The target is a cystatin domain-containing protein with this sequence: MSLPTIFSPFFLQVKPQLESRENETYNIFTAIIYRTQVVAGINYFIKVQSSDNEYIHLRIFQALPQENQDPSLTDYQTGKTRDDPLVYF

The starting binder was a nanobody (VHH) of 126 residues: QVQLVESGGGLVQPGGSLRLSCAASGFAFILYPMNWVRQPPGKGLEWVSGIFALVEMSTYADSVEGRFTIIRDNDKKMVYLQMTSLKTEDTAVYYCAKDDGGEHDLDKGSASFDSEGQGTQVTVSS

Predicted complex (target, then binder):
């Protein structure tokens, strides 16, 4: 699997936002499943694996390029399993 | 009216390189992730690579990682697939596809997409 991990610019910006909100440090932060939603920009909904048996669903907003804004973690759901469906929230 | 026109295929020897192009029209290209999929002879479609919209992130099937690079040009509404170290197993018709908002499972290598173009043939043979 070649999905970018903590090294991609996208995840380097998103992971700290979650860590700050959860007051946690995640040594595992691997995207497993994603889908998108077009808004005035794009919402990414991503299931990340945060430990051997723990998953978090993220909602990340990326504004249109002319706004020159970094991706923003706008909501998330902890305590997910690998098989919990990734639905819009 | 989504239109995707693939080109750049051809006959190449193993170890060779090709660059595929996809010209997109009829939708707000910059807002949609784009994918390459392929259909080997006598087989169904398989996902090859994807590129996110608005952020710098690309994904690859295990079988092509390290050999293929997906590139998008939002100004020209183009997607490219730079292929190197080609193998006979890469022989297929290649299609670019617009993401449809469906689920991508990166562990399983599955993706949700439309195949809108006629494709471009890549043949890797000695």
């Amino acid at each position: 699997m070649s999905l970018p991990t903590i090294f991609s610019p996208f995840f380097l910006q998103v992971k700290p936002q979650l860590e700050s909100r959860e007051n946690e440090t995640y040594n595992i932060f691997t995207a497993i499943i994603y889908r998108t939603q077009v808004v005035a920009g794009i919402n990414y909904f991503i299931k990340v694996q945060s430990s051997d048996n723990e998953y978090i669903h993220l909602r990340i907003f990326q504004a249109l390029p002319q706004e020159n804004q970094d991706p923003s973690l706008t909501d998330y759901q902890t305590g997910k399993t690998r098989d919990d469906p990734l639905v819009y929230f | 009216q989504v239109q995707l026109v693939e080109s750049g295929g051809g006959l190449v020897q193993p170890g060779g390189s090709l660059r595929l192009s996809c010209a997109a029209s009829g939708f707000a290209f910059i807002l949609y992730p784009m994918n390459w999929v392929r259909q080997p002879p006598g087989k169904g479609l398989e996902w090859v690579s994807g590129i996110f919209a608005l952020v710098e992130m690309s994904t690859y099937a295990d079988s092509v990682e390290g050999r293929f690079t997906i590139i998008r040009d939002n100004d020209k509404k183009m997607v490219y697939l730079q292929m190197t170290s080609l193998k006979t197993e890469d022989t297929a018709v290649y299609y670019c596809a617009k993401d449809d908002g469906g689920e991508h499972d990166l562990d399983k290598g599955s993706a949700s997409f439309d195949s809108e173009g006629q494709g471009t043939q890549v043949t890797v043979s000695s």

The site centred on target strands bearing Ala31 to Val38, Ile42, Tyr44 and Gln62, bordered by the helical residues Phe10, Phe11 and Pro65 and the loop residues Arg82 and Tyr88. The nanobody met it with all three binding loops: CDR1 around position 31, CDR2 around 54 and CDR3 from about 99 onward. Numbering runs sequentially along each chain and follows no antibody scheme. All structures and binding effects described here were computed, and none was measured in a laboratory.

The first variant was Lys108Trp, at a CDR3 lysine that only grazed target Arg82. It scored below the reference, meaning the best design so far, at this point the starting one. The binder could not be placed reliably, so there were no contacts to explain why.

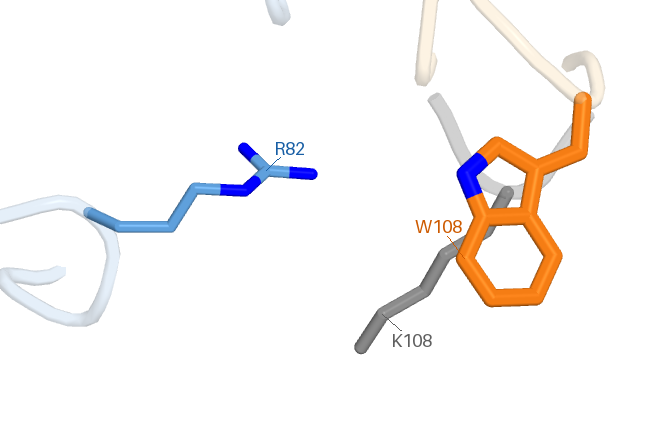
Lys108Trp beside target Arg82, with the old side chain in gray, the new one in orange and target residues in blue. These views use one predicted model apiece and draw its polar contacts as dashes; the text goes by what most predictions agree on, which may be fewer bonds.

Gly101Ser + Gly102Pro changed neighbouring CDR3 glycines. The backbone of Gly101 hydrogen-bonded to target Arg35 and Tyr88, while Gly102 made little contact. Computed binding went down sharply, and no dependable binding geometry emerged. Glycine permits backbone shapes that other residues resist, and the loop may have needed that freedom at either position.

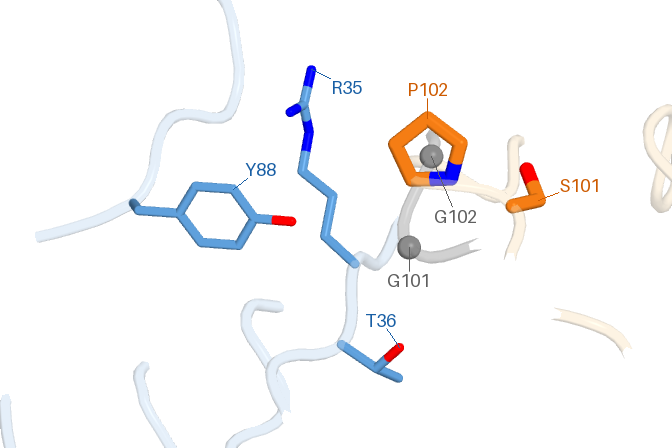
Gly101Ser + Gly102Pro with target Arg35, Thr36 and Tyr88.

In CDR2, Phe52Asp + Glu56Asp replaced a ring nestled against target Phe10, Tyr34 and Tyr44, and a glutamate that brushed target Pro9. The predicted effect was negative, and the binder's position was uncertain. Burying a charge among aromatic rings is a plausible cost, though the substitutions were not tested separately.

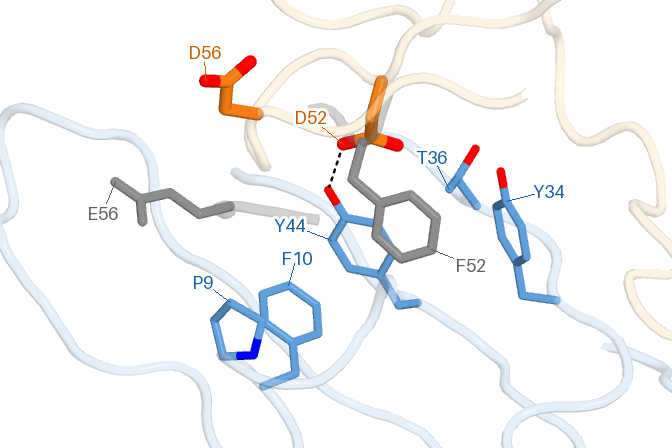
Phe52Asp + Glu56Asp with target Pro9, Phe10, Tyr34 and Tyr44.

Leu54Val + Gly101Asp altered the CDR2 leucine lying against target Gly41, Ile42, Gln62 and Pro65, along with the glycine bonded to target Arg35 and Tyr88. This variant scored far below the reference and gave no trustworthy complex. Both variants replacing Gly101 had now fallen steeply, which casts suspicion on that change, although the shorter valine may also have lost packing.

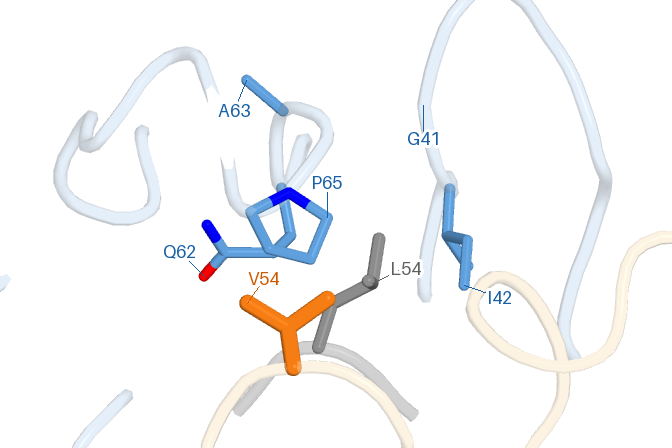
Leu54Val with target Gly41, Ile42, Gln62 and Pro65.

Next came Phe52Val + Leu106Phe. Phe52 faced the target's aromatic cluster, and Leu106 in CDR3 rested on target Ala31, Ile32 and Tyr34, pairing its backbone with that of Ile32. The variant was inferior by the score, with its docking unresolved. Valine may have been too short for one site, or phenylalanine too bulky for the other.

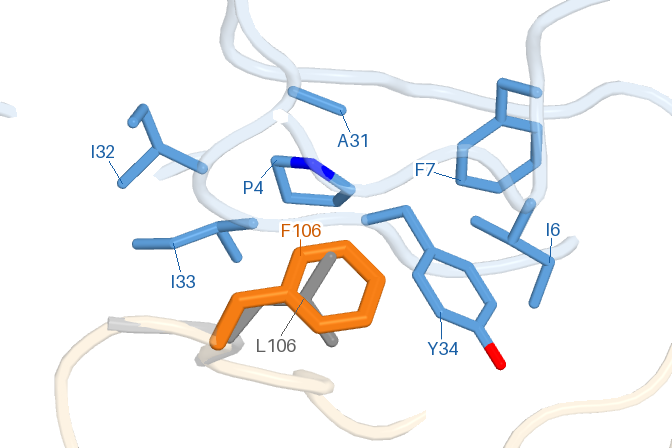
Leu106Phe with target residues including Ile6, Ala31, Ile32 and Tyr34.

Asp107Glu lengthened a CDR3 side chain that touched target Ile32 and formed a salt bridge with target Arg82. Computed binding went up, and this variant became the reference. Glutamate kept both interactions and also reached target Met1. Its extra methylene probably let the same charge meet the arginine more comfortably.

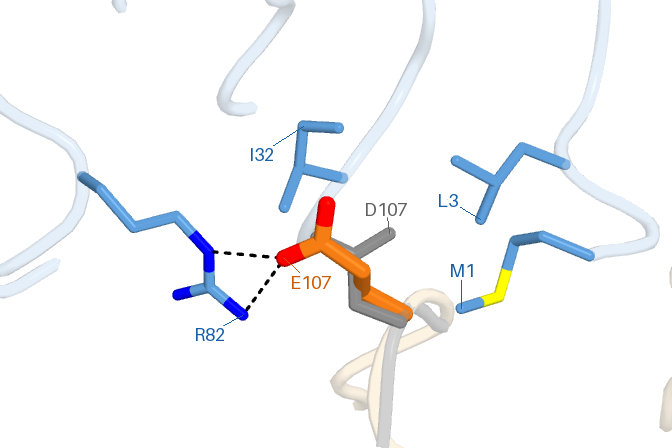
Asp107Glu with target Met1, Leu3, Ile32 and Arg82.

His104Phe changed a CDR3 residue that held target Tyr34 through backbone pairing, packing and a side-chain hydrogen bond. It scored below the new reference. Phenylalanine retained the pairing and packing, but its ring has no nitrogen to make the side-chain bond, a likely reason for the drop. Binder Asp99 also lost its hydrogen bond to target Thr36.

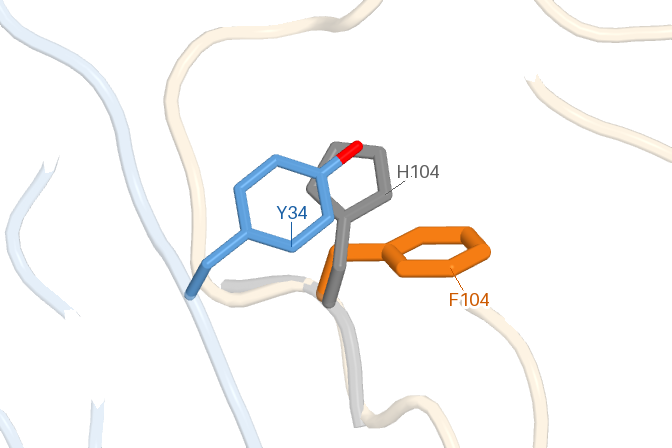
His104Phe beside target Tyr34.

Phe52Leu + Phe113Ile combined a change at the ring facing target Phe10, Tyr34 and Tyr44 with one late in CDR3, where there was no lasting target contact. The predicted effect was positive, and both substitutions were carried forward. Leu52 still met the two tyrosines, while Ile113 stayed off the interface. Binder Met57 and Thr59 picked up target Ile6, although some other contacts disappeared, including that of Met57 with target Phe11. Leucine may have preserved hydrophobic packing while letting CDR2 resettle, but an indirect contribution from Ile113 is also possible.

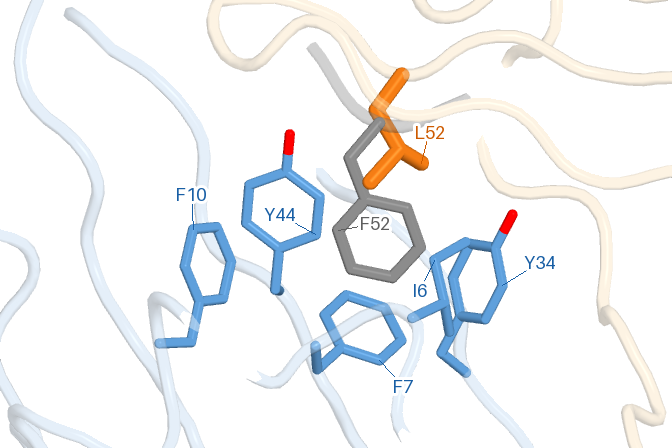
Phe52Leu with target Ile6, Phe7, Phe10, Tyr34 and Tyr44.

Pro33Ala + Leu106Ile replaced the CDR1 proline resting on target Thr36 and the leucine that now touched target Leu3 and Ile6 as well as Ala31, Ile32 and Tyr34. Computed binding went down. Alanine hardly reached Thr36, and isoleucine kept the strand contacts but missed Leu3 and Ile6. Either loss of packing could account for the result.

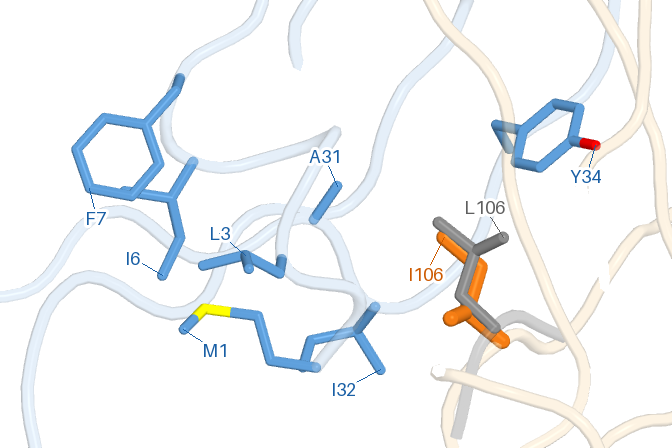
Leu106Ile with target Leu3, Ile6, Ala31, Ile32 and Tyr34.

Glu56Pro changed a CDR2 residue with no persistent target contact in the reference. The score was essentially level, and the reference stayed. Proline made no steady contact either, and only a little packing shifted elsewhere, suggesting that this side chain mattered little.

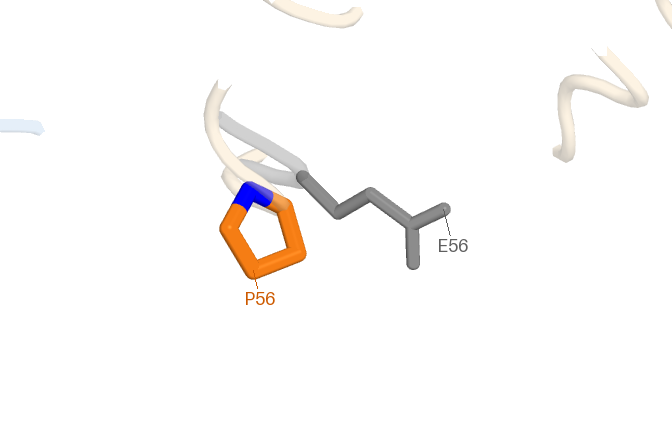
Glu56Pro, with no target residue near enough to be drawn.

His104Trp + Leu106Val enlarged the histidine bonded to target Tyr34 and shortened the leucine lying between the target's strand and its N-terminal segment. The predicted effect was strongly negative, with no reliable placement of the binder. Tryptophan may not have fitted the histidine's space, and valine may have lacked leucine's reach.

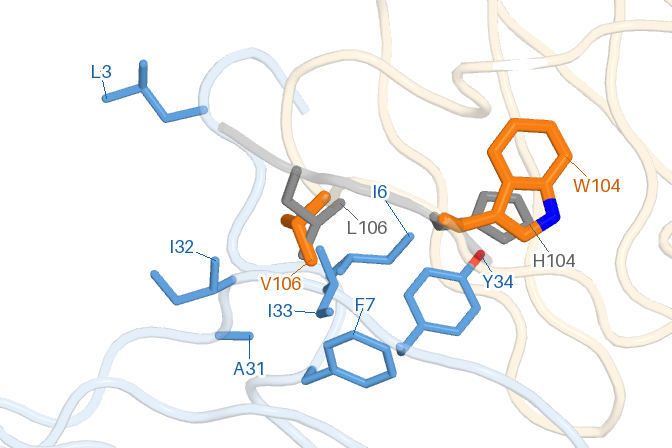
His104Trp + Leu106Val with target Leu3, Ile6, Ile32 and Tyr34.

His104Met put a flexible side chain in place of the ring that hydrogen-bonded to target Tyr34. By the score, it was inferior. Like phenylalanine, methionine kept the backbone pairing and packing but lost the side-chain bond. These two single substitutions suggest that hydrophobic contact alone could not replace histidine's polar ring.

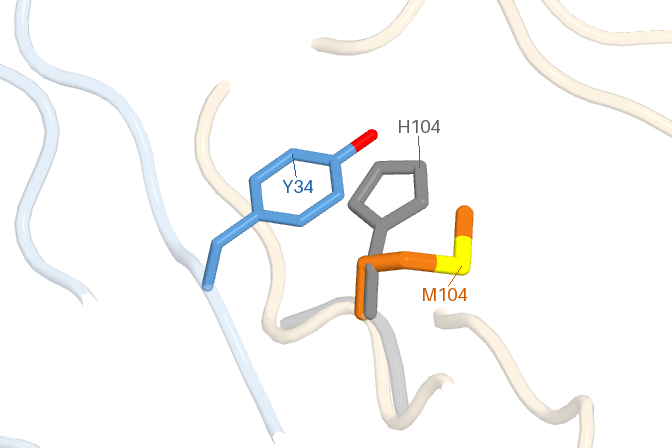
His104Met beside target Tyr34.

Glu103Trp + Glu107Val removed two CDR3 charges. Glu103 lay along target Ile33 and Arg35, while Glu107 touched target Ile32 and bridged to Arg82. The variant scored below the reference. Tryptophan added contact with target Pro85 and valine still touched Ile32, but the salt bridges from binder positions 107 and 105 to Arg82 both vanished. Extra nonpolar surface apparently did not make up for the lost charge pairing.

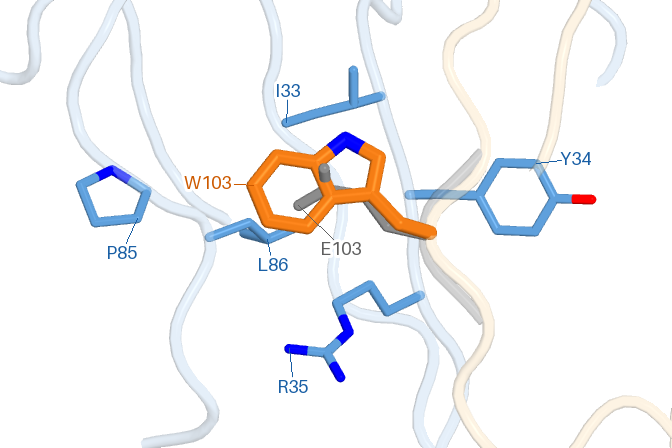
Glu103Trp with target Ile33, Arg35 and Pro85.

Met57Asp + Glu103Phe replaced a CDR2 methionine touching target Ile6 and Pro9, and the glutamate beside target Ile33 and Arg35. Computed binding went down. Asp57 kept only Ile6, and Phe103 traded Ile33 for target Leu86. Binder Asp105 again lost its bridge to target Arg82, so an aromatic residue at 103 may have displaced the loop, though a charge at 57 could also have hurt.

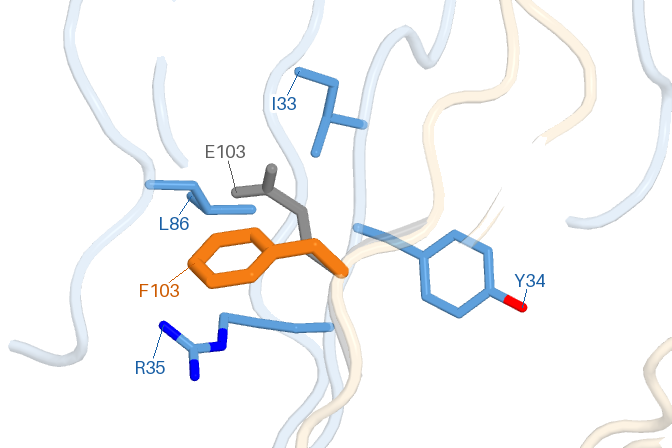
Glu103Phe with target Ile33, Tyr34, Arg35 and Leu86.

In CDR1, Leu31Trp enlarged a residue sitting against target Val38 and Leu64. It scored far below the reference. Tryptophan kept those partners and added target Ala40 and Gly41, yet binder Tyr32 lost target Val38 and binder Leu54 lost target Gln62. The large ring probably gained its contacts by pushing neighbours out of place.

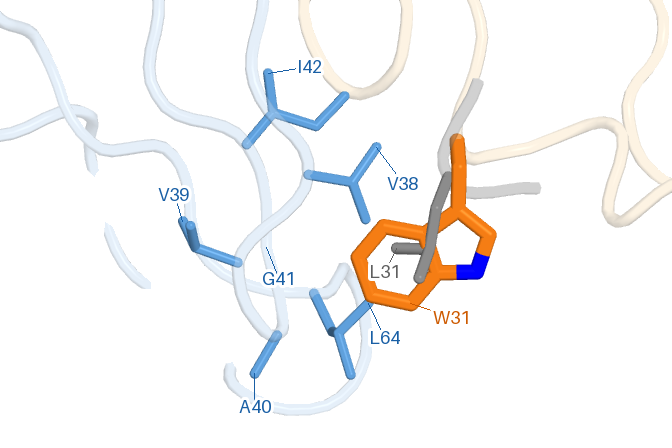
Leu31Trp with target Val38, Ala40, Gly41 and Leu64.

Ser110Lys + Ala111Pro changed two CDR3 residues that had no stable contact with the target. The variant was superior by the score and became the reference. Neither new residue engaged the target, but binder Pro33, Leu52 and Val55 gained packing against target Tyr34, Phe10 and Tyr44 respectively, while some contacts with target Met1, Ile6 and Leu64 lapsed. Proline may have steadied a useful loop shape, although its effect cannot be separated from the lysine's.

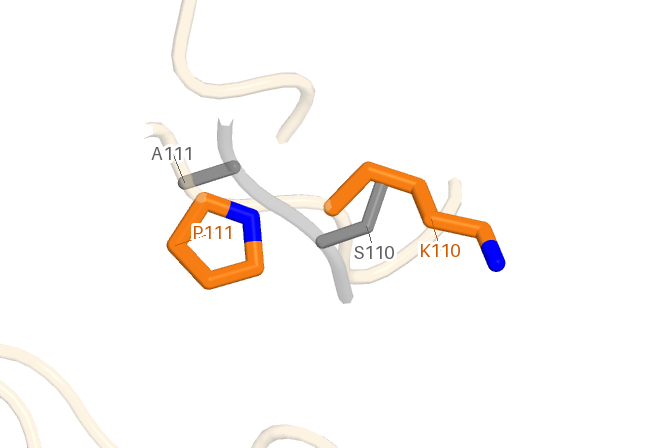
Ser110Lys + Ala111Pro, with no target residue close enough to show.

Asp99Asn + Asp105Phe replaced two CDR3 aspartates. Asp99 now hydrogen-bonded to target Tyr34, and Asp105 touched target Ile33 and bridged to Arg82. Computed binding went down steeply. Asn99 kept its bond and Phe105 its packing, but the salt bridge was gone, as were the bond from binder Gly101 to target Thr36 and the side-chain bond from binder His104 to Tyr34. One or both charges may have helped hold the loop in position.

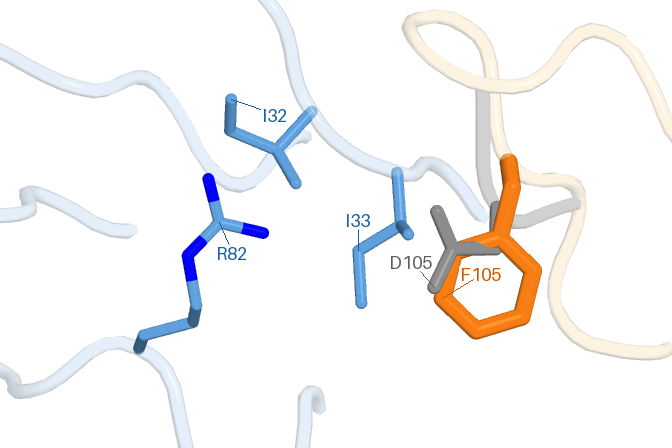
Asp105Phe with target Ile32, Ile33 and Arg82.

The best design overall carried Phe52Leu + Asp107Glu + Ser110Lys + Ala111Pro + Phe113Ile: QVQLVESGGGLVQPGGSLRLSCAASGFAFILYPMNWVRQPPGKGLEWVSGILALVEMSTYADSVEGRFTIIRDNDKKMVYLQMTSLKTEDTAVYYCAKDDGGEHDLEKGKPSIDSEGQGTQVTVSS

It scored far above the starting nanobody, and its interface was predicted with moderate confidence.

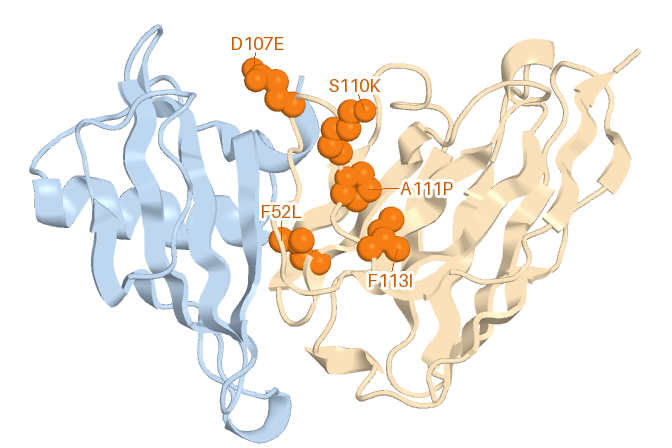
The final complex, with the target in pale blue, the binder in pale orange and side chains that differ from the start as orange spheres.

The predictions favor a binder whose CDR3 lies along the target strand from Ile32 to Thr36, pairing backbones through binder Gly101, His104, Leu106 and Glu107. Histidine suits position 104, where it can both pack against target Tyr34 and hydrogen-bond to it. Acidic residues at 105 and 107 complement target Arg82, with glutamate preferred to aspartate at 107. Glycines at 101 and 102 and leucine at 106 look worth keeping, though that evidence came from paired substitutions.

In the other loops, the predictions favor moderately sized hydrophobic side chains: Leu31 against target Val38, Pro33 against target Thr36, Leu52 and Val55 at the target's aromatic cluster, and Leu54 near target Ile42 and Pro65. Binder positions away from the interface, such as 110, 111 and 113, offer room for tuning. The clearest things to avoid are tryptophan at 31 and a nonpolar replacement at 104. The paired variants also argue for caution with a charge at 52, aromatic residues at 103 and any loss of the acids facing target Arg82.